The target is a bacterial FMN-binding negative transcriptional regulator.

Target sequence: MYLPKYYEVTNRLKLFDFMKSNNFGILFSHTGEEPMANHLPFIIDDAGGDNGLILGHMAKANRQWRFADGQQVMVVFHGPHAYVSPTWYQGGEAVPTWNYTAVHANGIFTASDDPVVMREMVERLTVQHEESQPQPWKMDFSTRYAEQMMKRVVAFKIEITSLQGKWKLSQNQSDVRRERVTAKLGSSEHEGDQQVARLMEEDMSE

Starting minibinder sequence: SHKEVLAKIESDLELFEYLESIFEEAFEDMGEEPSEQDKKERRDVIKFLQGHFEPEEAVTIVSEIADEMR

All structures and binding outcomes described here come from a model that predicts protein structure, and none has been measured.

## Step 1: Two acids in helix 3

What does Asp38Leu/Glu41Tyr do to the starting binder?

Result: The pair is predicted to impair binding, so the starting design remains the running best. Both acids originally lie against target Tyr145, and binder Glu41 also meets target Thr143. The variant cannot be placed reliably on the target, leaving its contacts and each replacement's share of the loss unknown.

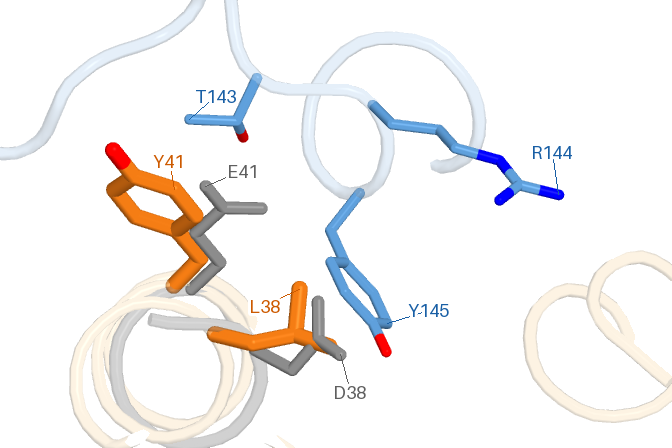
Asp38Leu/Glu41Tyr, with old side chains in gray, new ones in orange, and target Thr143, Arg144 and Tyr145 in blue. Here and below, any dashes link polar atoms that lie close in one sampled model; the description keeps to bonds found in a majority of the models.

## Step 2: Two glutamates in helix 4

How does the binder fare with Glu57Lys/Glu68Met?

Result: Predicted binding is impaired, and both glutamates stay. Binder Glu57 rests on target Ala59, while Glu68 only grazes target Gln148 and Arg152. Losing negative charge near that arginine may be unfavorable, but there is no dependable model of the new complex to show it.

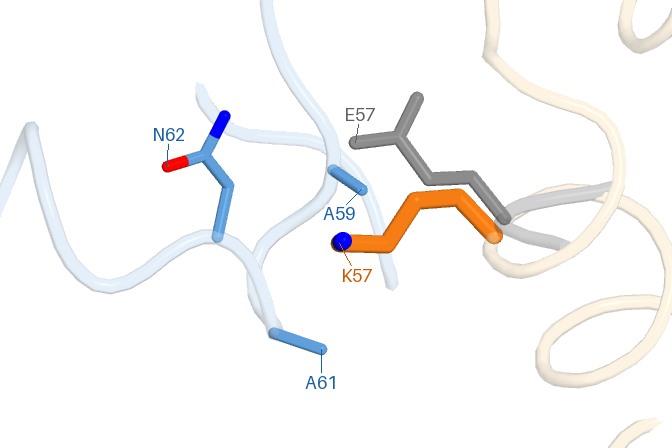
Glu57Lys beside target Ala59, Ala61 and Asn62.

## Step 3: Helices 2 and 3 together

What follows from Phe27Ile/Asp38Thr/Glu41Pro?

Result: This set is predicted to impair binding severely and is dropped. All three original side chains touch target Tyr145, binder Phe27 only faintly. The new contacts are uncertain. Proline lacks the backbone hydrogen used in helical hydrogen bonds and may disturb helix 3, though it is not tested alone here.

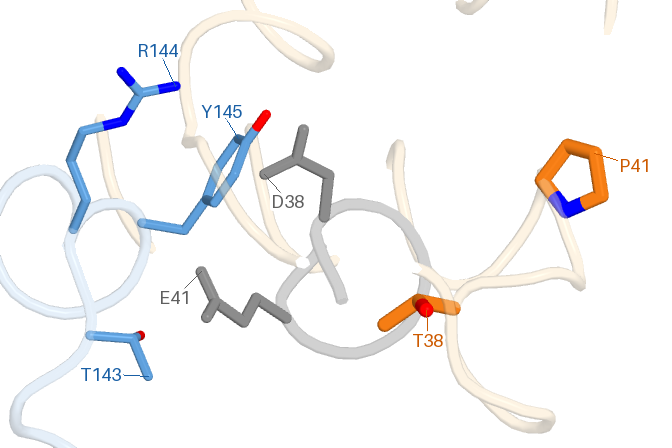
Asp38Thr/Glu41Pro, overlaid on the earlier design's pose, near target Thr143, Arg144 and Tyr145.

## Step 4: A pair of phenylalanines

How does Phe48Gly/Phe53Tyr, in helix 3 and the following loop, affect binding?

Result: A large impairment is predicted, and the running best stands. Binder Phe48 nestles among target Val122, Met139, Phe141 and Met149, while binder Phe53 covers target His57, Met58, Ala59 and Val153. No trustworthy arrangement emerges for the variant. Glycine would plausibly leave a hydrophobic hollow empty, although the added hydroxyl at 53 could also matter.

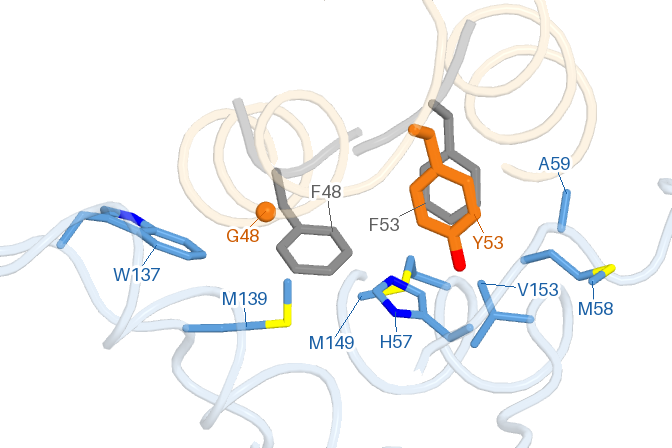
Phe48Gly/Phe53Tyr with target residues including His57, Ala59, Met139 and Met149.

## Step 5: Tryptophan at 65

What happens with Ile65Trp alone, in helix 4?

Result: This single replacement is predicted to impair binding greatly, so isoleucine stays. Binder Ile65 fits against target Gln148 and Met149. Tryptophan is also hydrophobic but probably too bulky for that space, an inference since the variant's position is unresolved.

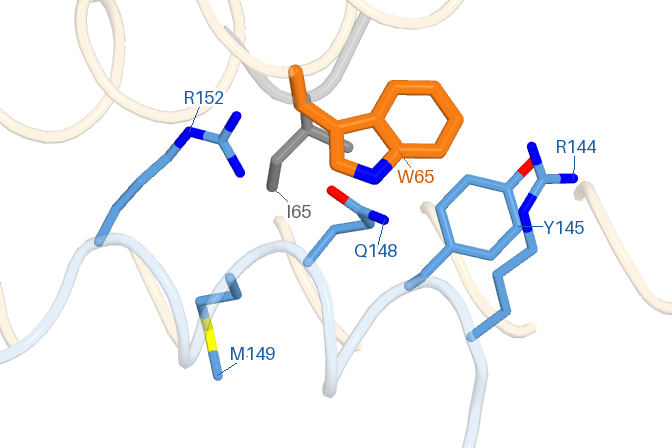
Ile65Trp among target Tyr145, Gln148, Met149 and Arg152.

## Step 6: Three hydrophobic exchanges

What about Phe48Ile/Ile65Trp/Met69Phe, spanning helices 3 and 4?

Result: The combination is predicted to impair binding sharply and is discarded. It alters the binder's contacts at 48 and 65, along with Met69, which leans on target Arg144 and Tyr145. The new interface cannot be read with confidence. Since Ile65Trp causes a large loss alone, this step says little about its companions.

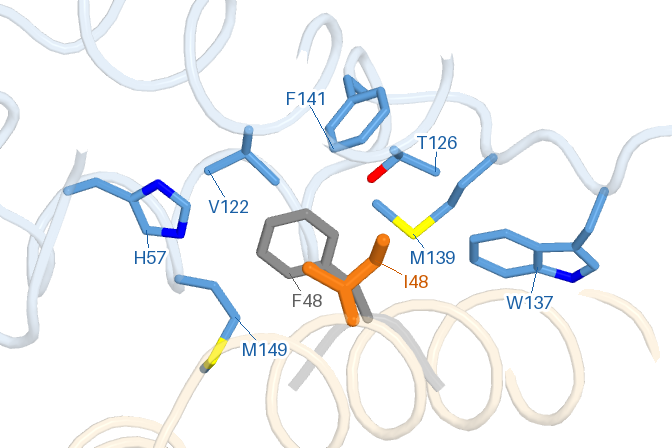
Phe48Ile surrounded by target Val122, Trp137, Met139, Phe141 and Met149.

## Step 7: Arginines in helix 4

How does the binder respond to Glu64Arg/Ile65Arg/Met69Ala?

Result: Modelled binding is heavily impaired, and nothing is kept. Binder Glu64 originally forms a salt bridge with target Arg152. The new arginines may repel that residue, and alanine offers less surface to target Tyr145, but the complex is too uncertain to confirm either idea.

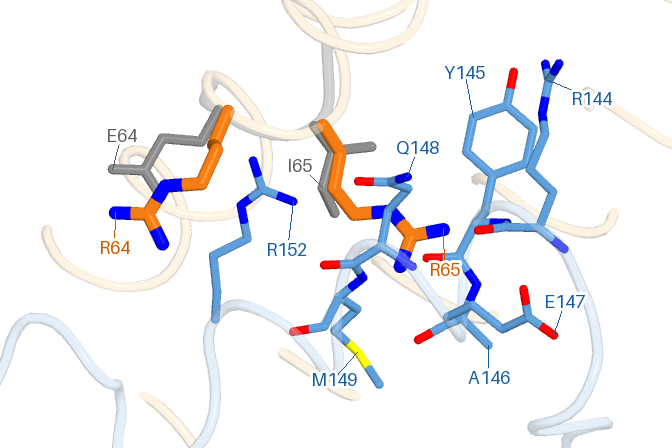
Glu64Arg/Ile65Arg, superimposed on the earlier design's pose, with target Gln148, Met149 and Arg152.

## Step 8: Proline at 58

What is the effect of Ala58Pro in helix 4?

Result: Predicted binding is essentially unchanged, and the replacement is not adopted. Neither residue touches the target consistently. Elsewhere, binder Asp38 gains a salt bridge to target Arg144, and binder Phe48 reaches target His57. Proline is often tolerated near the start of a helix, which may apply here.

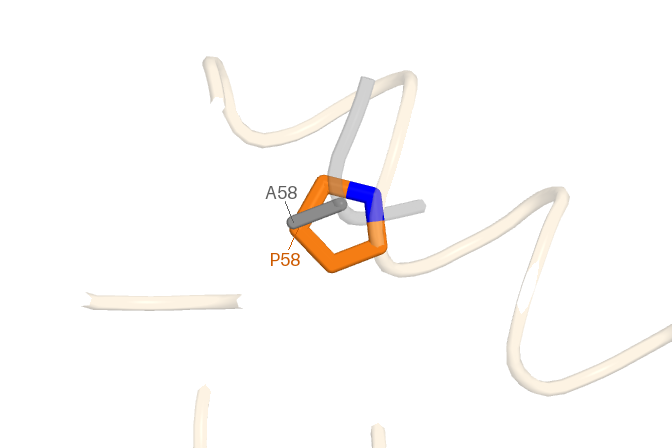
Ala58Pro, with no target residue near enough to be drawn.

## Step 9: Arginine in helix 2

Does Phe23Arg alter binding?

Result: It is predicted to impair binding, so phenylalanine remains. Both side chains lie against target Tyr145, but an aromatic ring probably suits that neighbor better than a flexible, charged chain. Binder Val45 also trades its contact with target Met139 for one with Ala146.

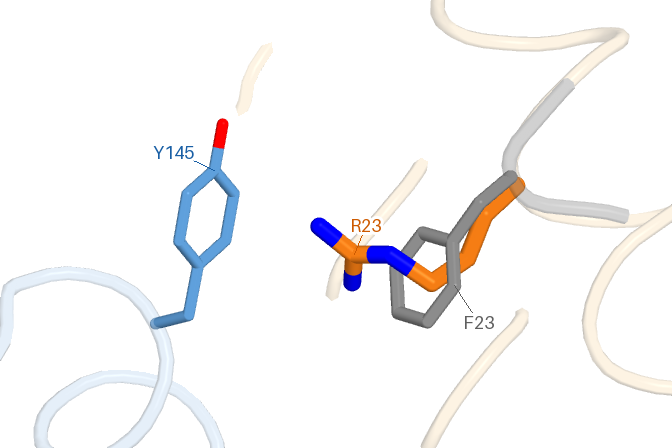
Phe23Arg next to target Tyr145.

## Step 10: Two amides and an acid

What comes of Arg42Gln/Asp44Asn/Met69Asp, across helices 3 and 4?

Result: Binding is predicted to stay about level, leaving the running best as it is. Binder Gln42 and Asp69 form hydrogen bonds to target Tyr145, and binder Glu68 gains a salt bridge to target Arg152. However, position 44 loses its hydrogen bond and packing with target Trp137, and 69 no longer meets target Arg144. The gains and losses may cancel.

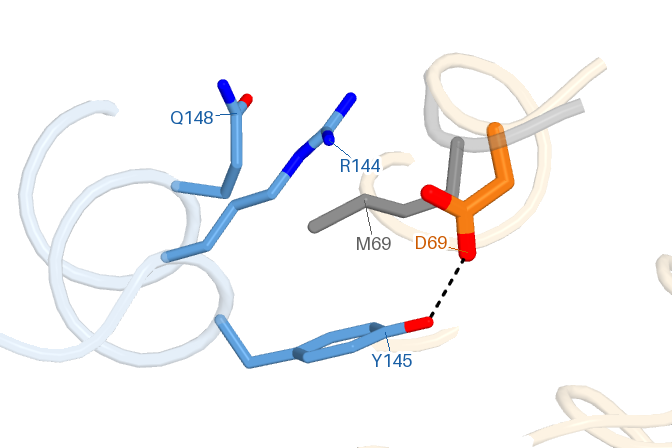
Met69Asp beside target Arg144, Tyr145 and Gln148.

## Step 11: Arginine and glycine

How does Ile65Arg/Glu68Gly in helix 4 turn out?

Result: The prediction is a severe impairment of binding, and the pair is set aside. No reliable placement is found. Arginine puts a long, charged chain where binder Ile65 meets target Gln148 and Met149, and like tryptophan it may not fit. Glycine could also loosen the helix.

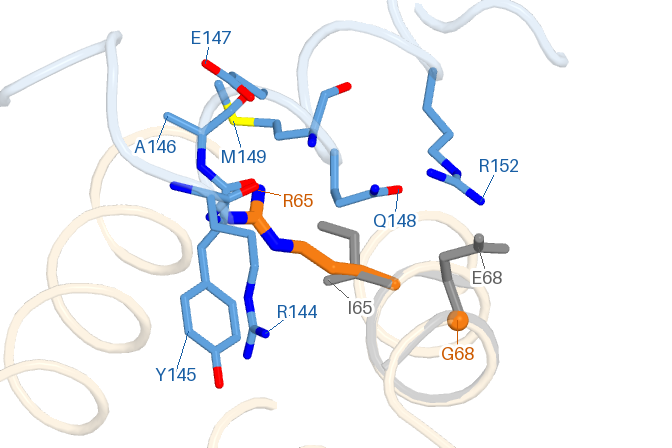
Ile65Arg/Glu68Gly, laid over the earlier design's pose, near target Gln148, Met149 and Arg152.

## Step 12: Three aromatic side chains

What does Lys47Phe/Ile61Phe/Glu64Trp do in helices 3 and 4?

Result: Together these are predicted to impair binding, and none is carried forward. Position 47 still touches target Trp137, and binder Phe61 reaches beyond target Arg152 to Ala59, Met149 and Val153. Binder Trp64 stays against target Arg152 but gives up the salt bridge. Binder Val45 also loses target Met139 and Met149, and binder Phe53 loses target Val153. These losses may outweigh the added packing and new hydrogen bonds elsewhere.

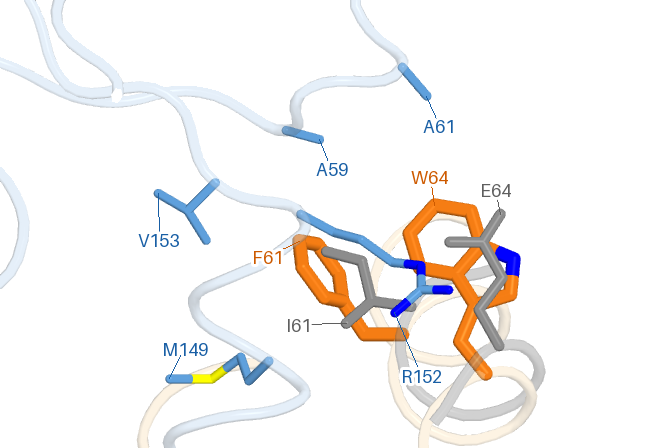
Ile61Phe/Glu64Trp with target Ala59, Met149, Arg152 and Val153.

## Step 13: Positions 61 and 69

How does Ile61Val/Met69Phe in helix 4 compare with the running best?

Result: The pair is predicted to improve binding, and this variant becomes the running best. Binder Val61 keeps the contact with target Arg152, while Phe69 retains target Arg144 and Tyr145 and adds Gln148. Binder Glu41 gains a hydrogen bond to the backbone of target Tyr145. The new ring may cover this patch more fully than methionine, though neither replacement is tested separately.

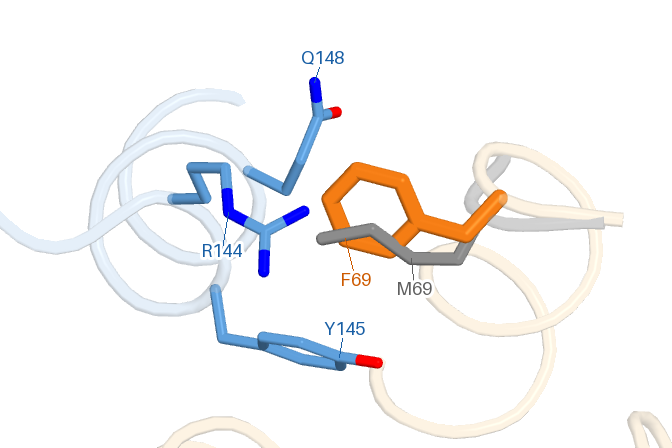
Met69Phe alongside target Arg144, Tyr145 and Gln148.

## Step 14: A shorter acid

Does Glu36Asp in helix 3 make a difference?

Result: No appreciable change in binding is predicted, and Glu36 stays. The charge is preserved and neither side chain holds a lasting contact with the target, which likely explains the outcome.

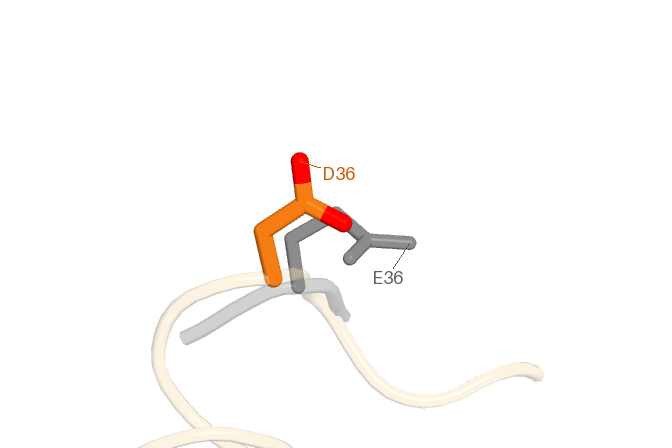
Glu36Asp, with no target residue within drawing distance.

## Step 15: Positions 51, 60 and 67

What happens with Gly51Ala/Thr60Ile/Asp67Glu, in helices 3 and 4?

Result: Predicted binding improves, and all three join the running best. None of the old residues steadily touches the target, and among the new ones only binder Ile60 does, resting on target Ala61. That hydrophobic contact may help, as may the greater helix preference of alanine and glutamate over glycine and aspartate. Their contributions cannot be separated.

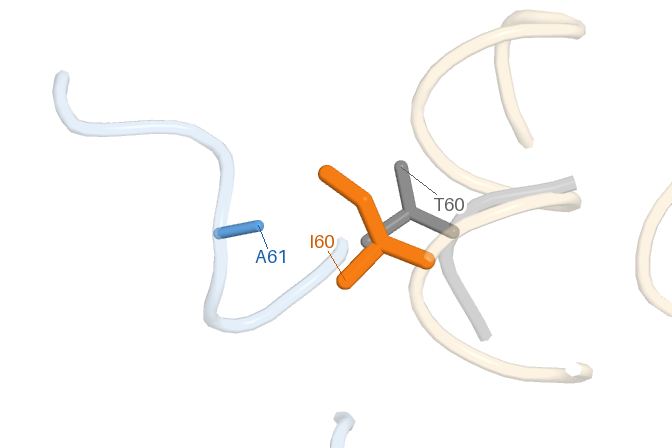
Thr60Ile next to target Ala61.

## Step 16: A hydroxyl at 48

What does Phe48Tyr alone do in helix 3?

Result: It is predicted to improve binding greatly and enters the running best. The ring keeps target Val122, Met139, Phe141 and Met149, adds Trp137, and forms a hydrogen bond to target His57, which phenylalanine merely touches. Tyrosine seems to suit a hydrophobic pocket with a polar partner at its edge. Nearby, binder Val45 picks up target Met139, while binder Asp44 loses its hydrogen bond to target Trp137. Binder His52 loses both its hydrogen bond to target His57 and its contact with Leu125.

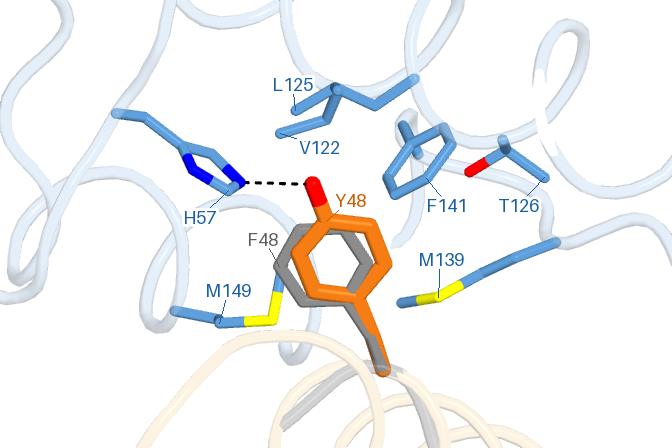
Phe48Tyr among target His57, Val122, Met139, Phe141 and Met149.

## Step 17: Positions 48 and 53

How does the running best respond to Tyr48Arg/Phe53Val?

Result: These replacements are predicted to impair binding drastically, so both rings stay. The variant has no dependable bound arrangement. Arginine would bring charge among target Val122, Met139 and Phe141, and valine may be too small to span target His57, Met58, Ala59 and Val153. Either could account for the loss.

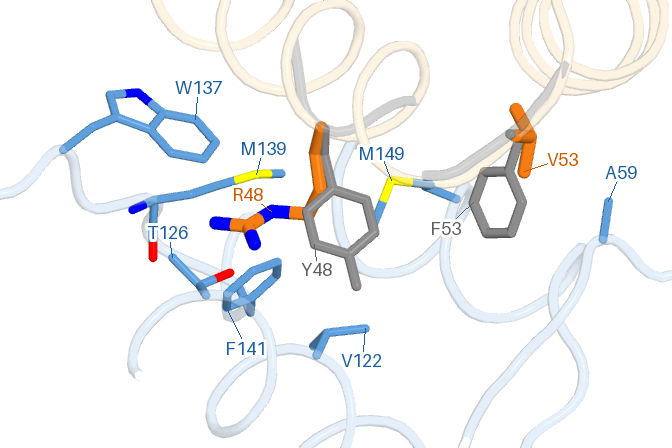
Tyr48Arg/Phe53Val, overlaid on the earlier design's pose, with target Ala59, Val122, Met139 and Phe141.

## Step 18: Charges along helix 3

What is the outcome of Gln37Lys/Asp38Glu/Arg42Glu?

Result: The set is predicted to impair binding and is not kept. Position 37 loses a faint touch on target Thr143. Binder Glu38 lies on target Tyr145 and lacks the salt bridge that Asp38 makes to target Arg144, while binder Glu42 preserves the hydrogen bond and packing with Tyr145. Elsewhere, binder Asp44 regains its hydrogen bond to target Trp137, and binder Ile65 parts from target Tyr145. The missing salt bridge is a plausible cause, but is not isolated.

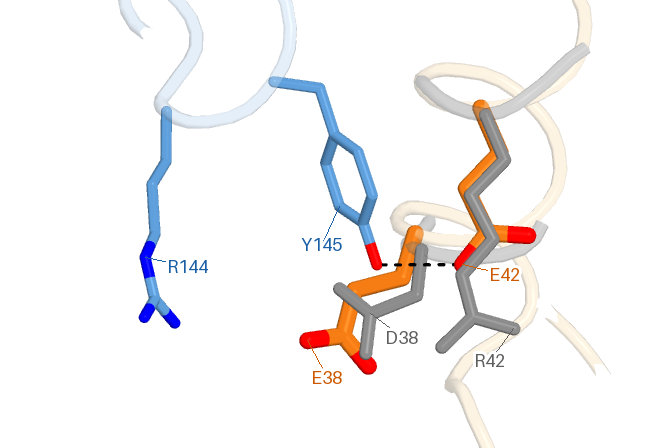
Asp38Glu/Arg42Glu beside target Arg144 and Tyr145.

## The final design

The best design overall comes from step 16 and carries Phe48Tyr/Gly51Ala/Thr60Ile/Ile61Val/Asp67Glu/Met69Phe. It is predicted to bind far better than the starting design, with a confidently modelled interface.

Final sequence: SHKEVLAKIESDLELFEYLESIFEEAFEDMGEEPSEQDKKERRDVIKYLQAHFEPEEAVIVVSEIAEEFR

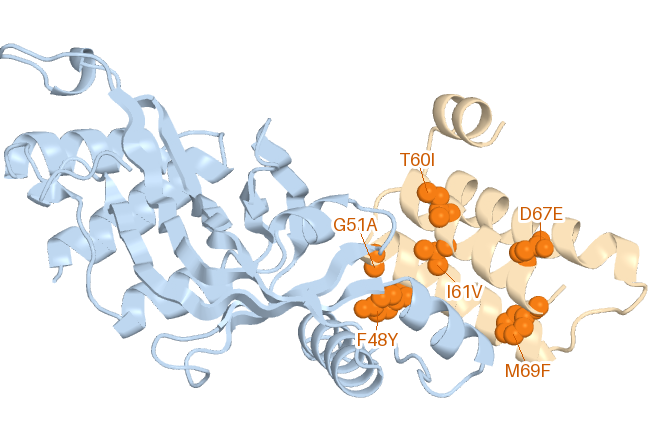
The final complex, with the target in pale blue, the binder in pale orange, and side chains that differ from the start as orange spheres.

## What this target wants from a binder

The predictions favor a hydrophobic core with well-placed polar groups. The clearest preference is tyrosine at binder position 48, filling the pocket around target Met139, Phe141 and Met149 while hydrogen bonding to target His57. Binder Val45, Leu49, Phe53 and a compact Ile65 extend this core. Target Tyr145 is enclosed by binder residues including Phe23, Glu41, Arg42 and Phe69. At the edges, binder Asp38 and Glu64 pair with target Arg144 and Arg152, respectively. Hydrophobic Ile60, Val61 and Phe69 on the binder are favored too, though only as parts of combined replacements.

The predictions argue against tryptophan at binder position 65 and arginine at 23. Less directly, the combined replacements argue against removing the rings at 48 and 53, placing charge at 65, putting proline within helix 3, or giving up the salt bridges to the target's arginines.